Designing a minibinder for a Motilimonas UPF0231 family protein

The target is a UPF0231 family protein from Motilimonas: MEFEFKRDMFGDTVKAQFSMGHEAVGAWLEQECVNQPERVTRLLKQIKLLQANELEQLELLGAEYSLFLNQEEAKVIANHLLHQVEDELEPDFHLYQDESMAMSGLEDFQVMLESFQQFASKG

The starting binder is: NKIKKIKIKIKIKMLIRLIKMIKSQRKRIEKLNEYYKKLAKSKEAQKVLKEIQEENQYYYNEQKYRIKILIILIIILLAQ

Computed backbone of the complex, before any changes:
């Protein structure tokens, strides 16, 4: 997973550009983490609890995207697809939309959040 | 008229989509709450799980509010 953070001309907004297949991570990050440094700090603490086996999984609902963490991986899923993930009885639905869902390793996601936290603190 | 009918049809499709999403989110919140009741490993883990439950409930309530607003808009369009 490759990523880059940039501020706009006025410094008011942050754009998160992610490699192909991870665009949903950027959309989630822009909506849920930009201008919310306490959320990023809480997420990093929560990831440490997963890595320490104090928690097995976490599910965080968001406005348009939701975050799913376990001890091995991170998933970002668009909320409009959540019912489809739960209802696997639809045999003709096998759509993997790069902009609607993304996956990474938990450690890769952690490194990304730490990098974003450093980027946001310098602003 | 035809434009009014189209506007209502679009809003009903949005409403159906939101209702499906809310049902999915409710099921996930219920599963999580049951899972979290079984986790009594530490006070720190319990505090984190309570914070997550409160944040998830907030977003769930926000989606319910969006459904209420959409229903009101549909009623207004039908009354015209």
């Amino acid at each position: 997973m490759e990523f880059e953070f940039k501020r706009d001309m006025f410094g008011d907004t942050v754009k998160a550009q992610f490699s192909m297949g991870h665009e949903a991570v950027g959309a989630w990050l822009e909506q849920e983490c930009v201008n919310q440094p306490e959320r990023v700090t809480r997420l990093l603490k929560q990831i440490k609890l997963l890595q320490a086996n104090e928690l097995e999984q976490l599910e965080l609902l968001g406005a348009e995207y939701s975050l799913f963490l376990n001890q091995e991986e991170a998933k970002v899923i668009a909320n409009h697809l959540l019912h489809q993930v739960e209802d696997e009885l639809e045999p003709d639905f096998h759509l993997y939309q790069d902009e609607s869902m993304a996956m990474s390793g938990l450690e890769d996601f952690q490194v990304m959040l730490e990098s974003f936290q450093q980027f946001a603190s310098k602003g | 008229n035809k434009i009014k009918k189209i506007k209502i049809k679009i809003k009903i499709k949005m409403l159906i989509r939101l209702i499906k999403m809310i049902k999915s989110q409710r099921k996930r919140i219920e599963k999580l709450n049951e899972y979290y009741k079984k986790l009594a490993k530490s006070k720190e883990a319990q505090k984190v799980l309570k914070e997550i439950q409160e944040e998830n409930q907030y977003y769930y309530n926000e989606q319910k509010y969006r459904i209420k607003i959409l229903i009101i808009l549909i009623i207004i369009l039908l009354a015209q």

Every structure and outcome here is a computed prediction, not a laboratory measurement.

Would ordering L49K give us a better binder than the starting one? Result: no, it is predicted to be worse. Binder L49, in the second helix, rests against target L55, whereas the lysine candidate cannot be placed with confidence. A charge probably suits this hydrophobic contact poorly. The starting design remains the incumbent.

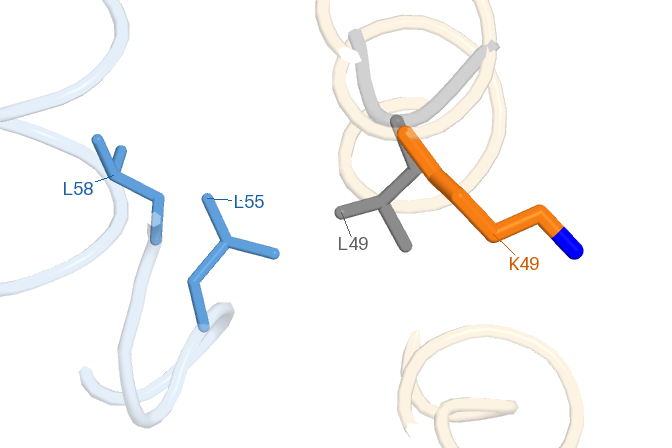
L49K near target L55 and L58, with the old side chain gray, the new one orange and target residues blue. The close-ups each come from a single predicted structure, whose polar contacts are dashed; the text follows the consensus of the predictions, so the two can differ.

Could M21Q give the binder a tighter hold? Result: yes, the modelled hold is tighter. In the first helix, methionine lies against target N79. Glutamine keeps that contact and hydrogen-bonds to the backbone of target H80, suggesting that an amide of similar length makes better use of this polar spot. M21Q carries forward.

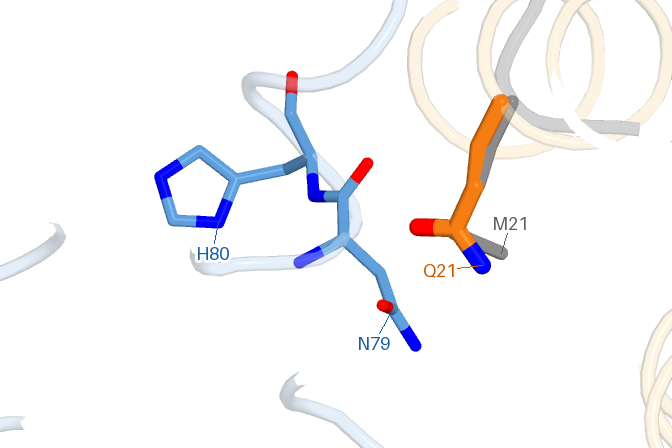
M21Q beside target N79 and H80.

Does Q25F lose or gain affinity relative to the incumbent? Result: it gains predicted affinity. One turn along the first helix, glutamine touches target L61 and L82. Phenylalanine touches both and reaches target N79, and its ring plausibly covers the leucines better than an amide does. We keep it.

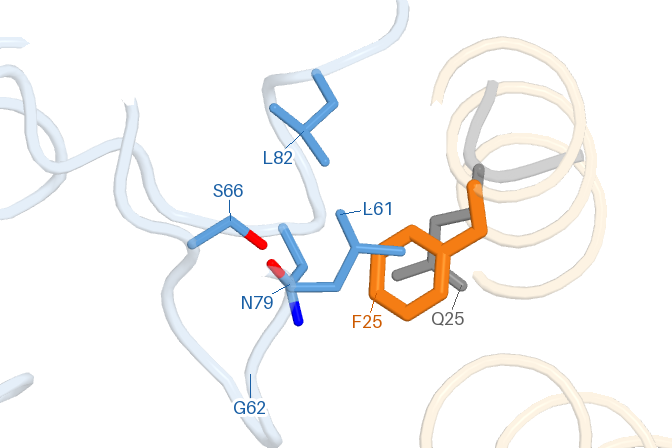
Q25F among target L61, N79 and L82.

Is N56Y a gain or a loss for binding, in your view? Result: a large predicted loss. Binder N56, in the second helix, hydrogen-bonds to the backbone of target E59 and L61 and nestles against L61. With tyrosine, no reliable arrangement emerges. The small amide seems to fit this target strand in a way a bulky ring cannot, and it stays.

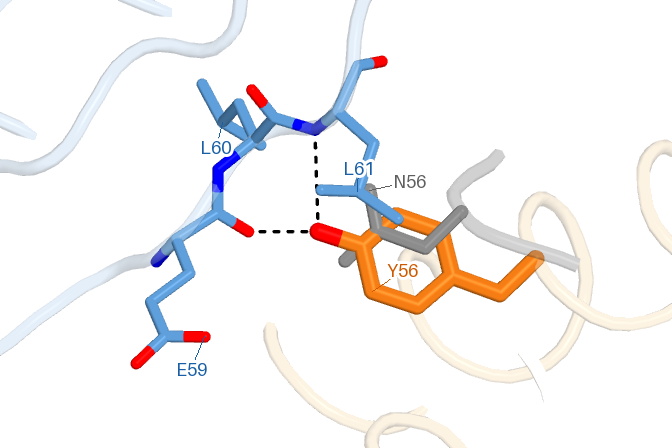
N56Y alongside target E59, L60 and L61.

What is the binding outcome of Q21H/Y59L/Q63S? Result: a large computed reduction. In the incumbent, Q21 engages target N79 and H80. On the second helix, binder Y59 hydrogen-bonds to target E32 and covers L61, G62 and A63, while binder Q63 only grazes the target. The candidate has no dependable placement, and we cannot divide the blame among its substitutions. All are dropped.

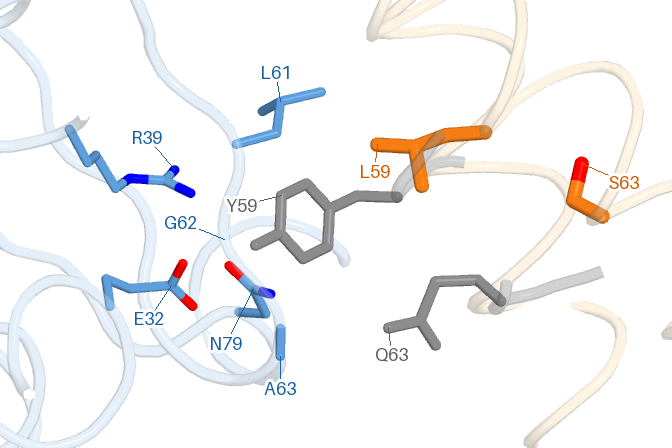
Y59L and Q63S with target E32, R39, L61, G62, A63 and N79.

Judge K20Y/S42N: does binding drop? Result: no, it is predicted to climb. Tyrosine in the first helix leans on target H83, as lysine did, and asparagine in the loop retains serine's hydrogen bond to target E54. Elsewhere, binder R66 gains a salt bridge to target E64. A ring may suit the histidine, but neither substitution is tested alone. Both join the incumbent.

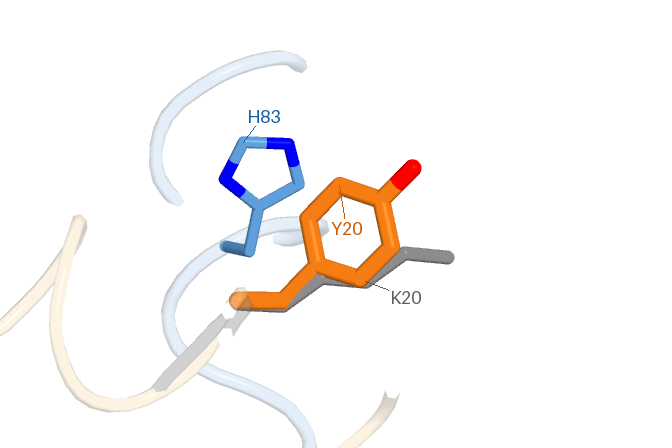
K20Y next to target H83.

Would ordering A45F give us a better binder? Result: no, we expect a worse one. Alanine in the second helix sits against target L55. Phenylalanine meets target L49 and E54 instead, and binder N42 loses its hydrogen bond to E54. The ring appears too large for alanine's niche, so we retain alanine.

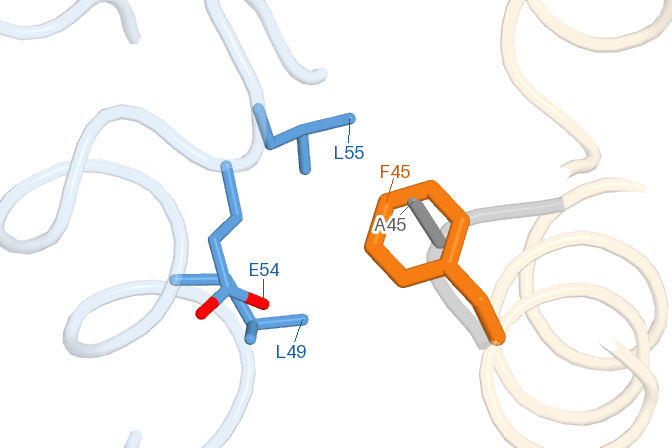
A45F with target L49, E54 and L55.

Could F25S tighten the hold on the target? Result: no, the predicted hold is far looser. Where phenylalanine spans target L61, N79 and L82, serine scarcely reaches L61. This supports the idea that the patch needs a large nonpolar cover. Binder F25 stays.

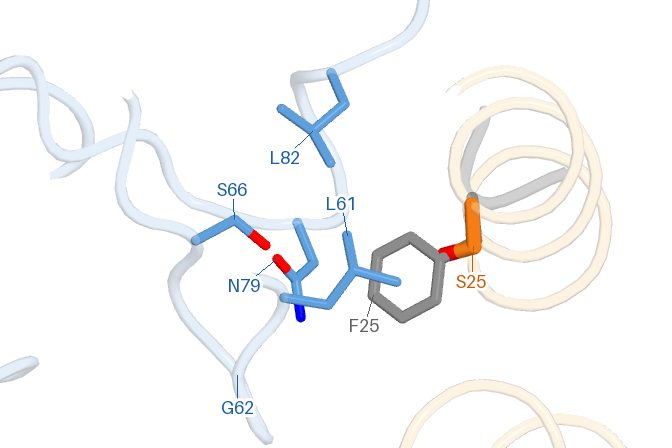
F25S among target L61, N79 and L82.

Does Q63K lose or gain affinity? Result: neither, as modelled. Both glutamine and lysine hydrogen-bond to the backbone of target A63, so either long donor seems adequate at this loop. The incumbent is unchanged.

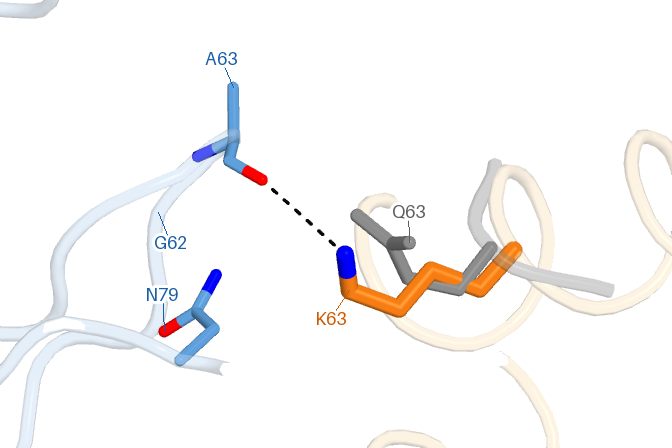
Q63K near target G62, A63 and N79.

Would you call N42T a gain or a loss for binding? Result: a predicted loss. Threonine preserves the binder loop's hydrogen bond to target E54 and also presses against that residue. However, binder L32 and Y35 lose their respective contacts with target E59 and Q57. The branched side chain may shift the loop, though the local contacts do not explain the loss. We keep asparagine.

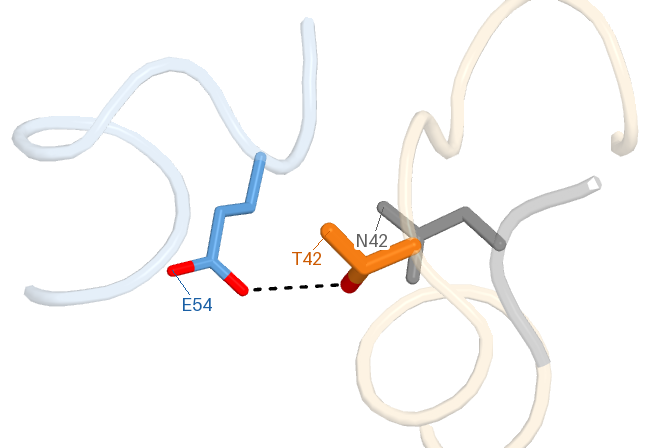
N42T beside target E54.

What does Y20F/R28K do to binding? Result: a computed reduction. Phenylalanine still meets target H83. Binder R28, in the first helix, forms salt bridges with target E59 and E86 while lying against L61 and F68. Lysine keeps these neighbors but loses the bridge to E59. Arginine's broad charged tip may serve both acids better, although the missing tyrosine hydroxyl could also matter. Neither substitution is kept.

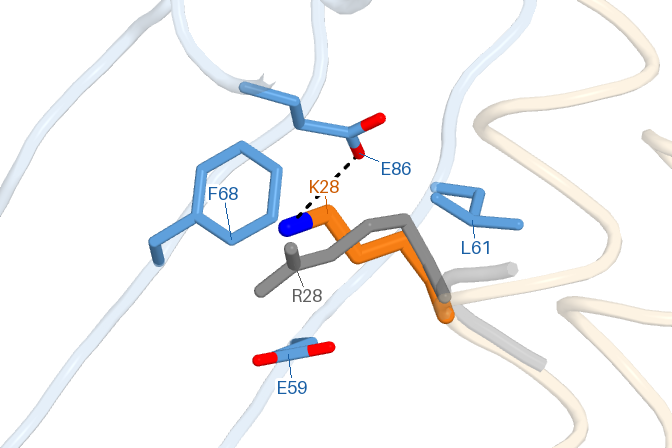
R28K with target E59, L61, F68 and E86.

Judge E55Y: does binding drop? Result: yes, in the prediction it drops. Glutamate in the second helix forms a salt bridge with target R42. Tyrosine trades this for hydrogen bonds to target E32 and R39, while binder Y59 loses its own bond to R39. The new contacts apparently do not repay those given up, and glutamate remains.

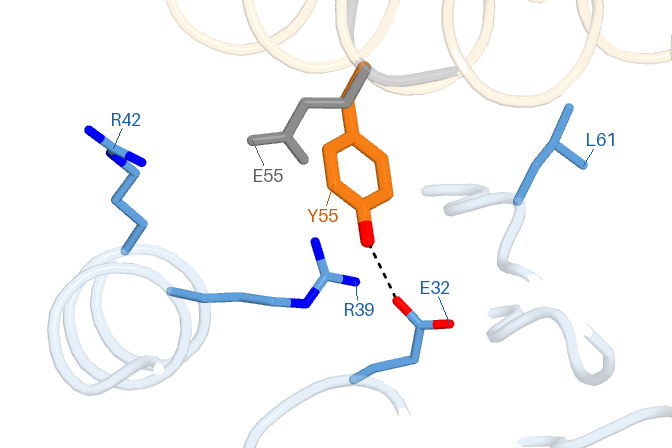
E55Y near target E32, R39 and R42.

Would ordering I29L/L32M/Q63K give us a better binder? Result: yes, it is predicted to be better. In the first helix, leucine touches target L61 as isoleucine did, and methionine adds target Q57 to the existing contact with E59. Binder K31 also gains a hydrogen bond to Q57. Binder K63 maintains the bond to the backbone of target A63. Since Q63K alone made little difference, the gain probably involves the other substitutions, which we cannot separate. All three carry forward.

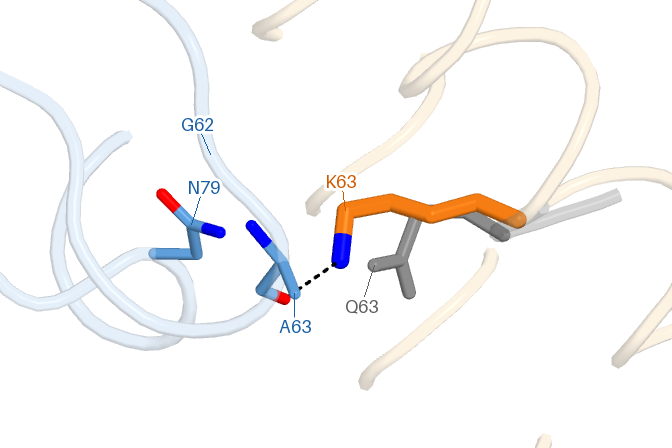
Q63K beside target G62, A63 and N79.

Could R17L/F25L/N56S give a tighter hold? Result: no, the modelled hold is much looser. Binder R17, in the first helix, touches target H80, whereas leucine there finds no lasting partner. Binder L25 keeps target L61 but gives up N79 and L82. Binder S56 also touches L61, without asparagine's backbone hydrogen bonds. Any of these losses could contribute, and the incumbent stands.

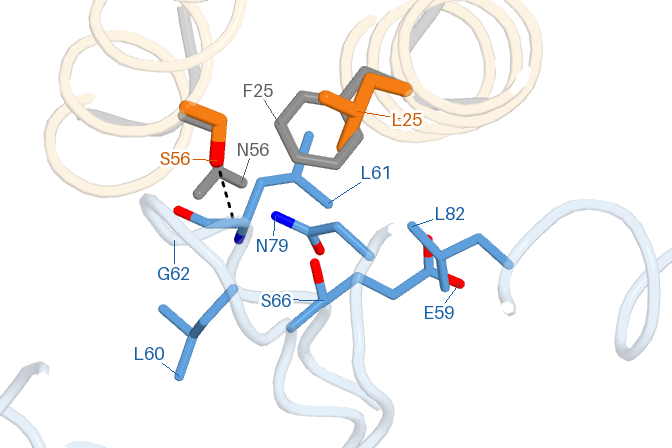
F25L and N56S with target E59, L61, N79 and L82.

Does Q21S/N56V lose or gain affinity relative to the incumbent? Result: it loses a great deal of predicted affinity. The candidate cannot be positioned reliably, so we have no new contacts to read. Valine's side chain cannot reproduce asparagine's bonds to the target strand, and serine has less reach toward target H80 than glutamine. Either could be responsible, and we discard both.

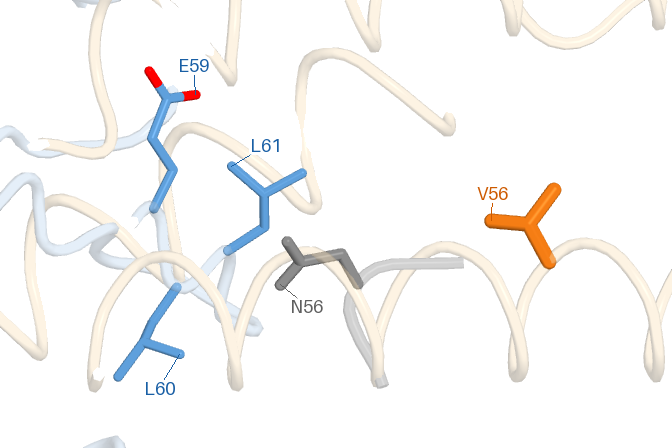
N56V laid onto the earlier design's pose, with target E59, L60 and L61.

Is Q21S alone a gain or a loss for binding? Result: a large predicted loss. Serine still touches target N79 but no longer H80, and binder K31 loses its links to target Q57 and E59. Methionine here also lacked the H80 contact, so length and polarity together seem to matter. Q21S could therefore account for the previous outcome without help from valine. Glutamine stays.

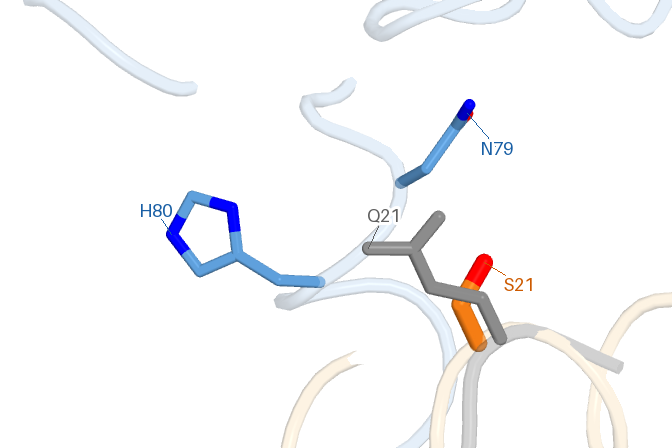
Q21S beside target N79 and H80.

The best design overall carries K20Y/M21Q/Q25F/I29L/L32M/S42N/Q63K. It is predicted to bind far better than the start, with a confidently modelled interface: NKIKKIKIKIKIKMLIRLIYQIKSFRKRLEKMNEYYKKLAKNKEAQKVLKEIQEENQYYYNEKKYRIKILIILIIILLAQ

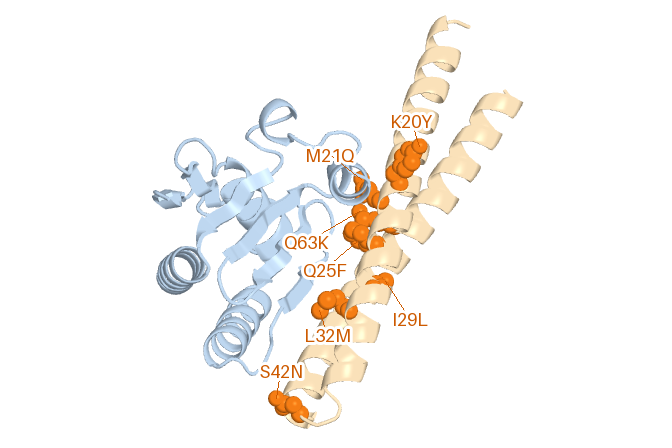
The final complex, with the target pale blue, the binder pale orange and side chains that differ from the start as orange spheres.

What, then, does this target want from a binder? The predictions favor nonpolar cover around target L61, combined with well-placed polar groups. The clearest preferences on the binder are phenylalanine at 25 to span target L61 and L82, glutamine at 21 to reach target N79 and H80, and asparagine at 56 to bond with the target strand's backbone. They also favor a hydrophobic residue at binder position 49, a small one at 45, asparagine over threonine at 42, and an acid at 55 facing target R42. Support for binder Y20, R28, L29, M32 and Y59 comes only from combined substitutions, while position 63 accepts glutamine or lysine.

The predictions discourage shrinking binder positions 21 or 25 to serine, putting lysine at 49, or introducing aromatic rings at 45, 55 or 56. A new contact is worth weighing against whatever its neighbors lose.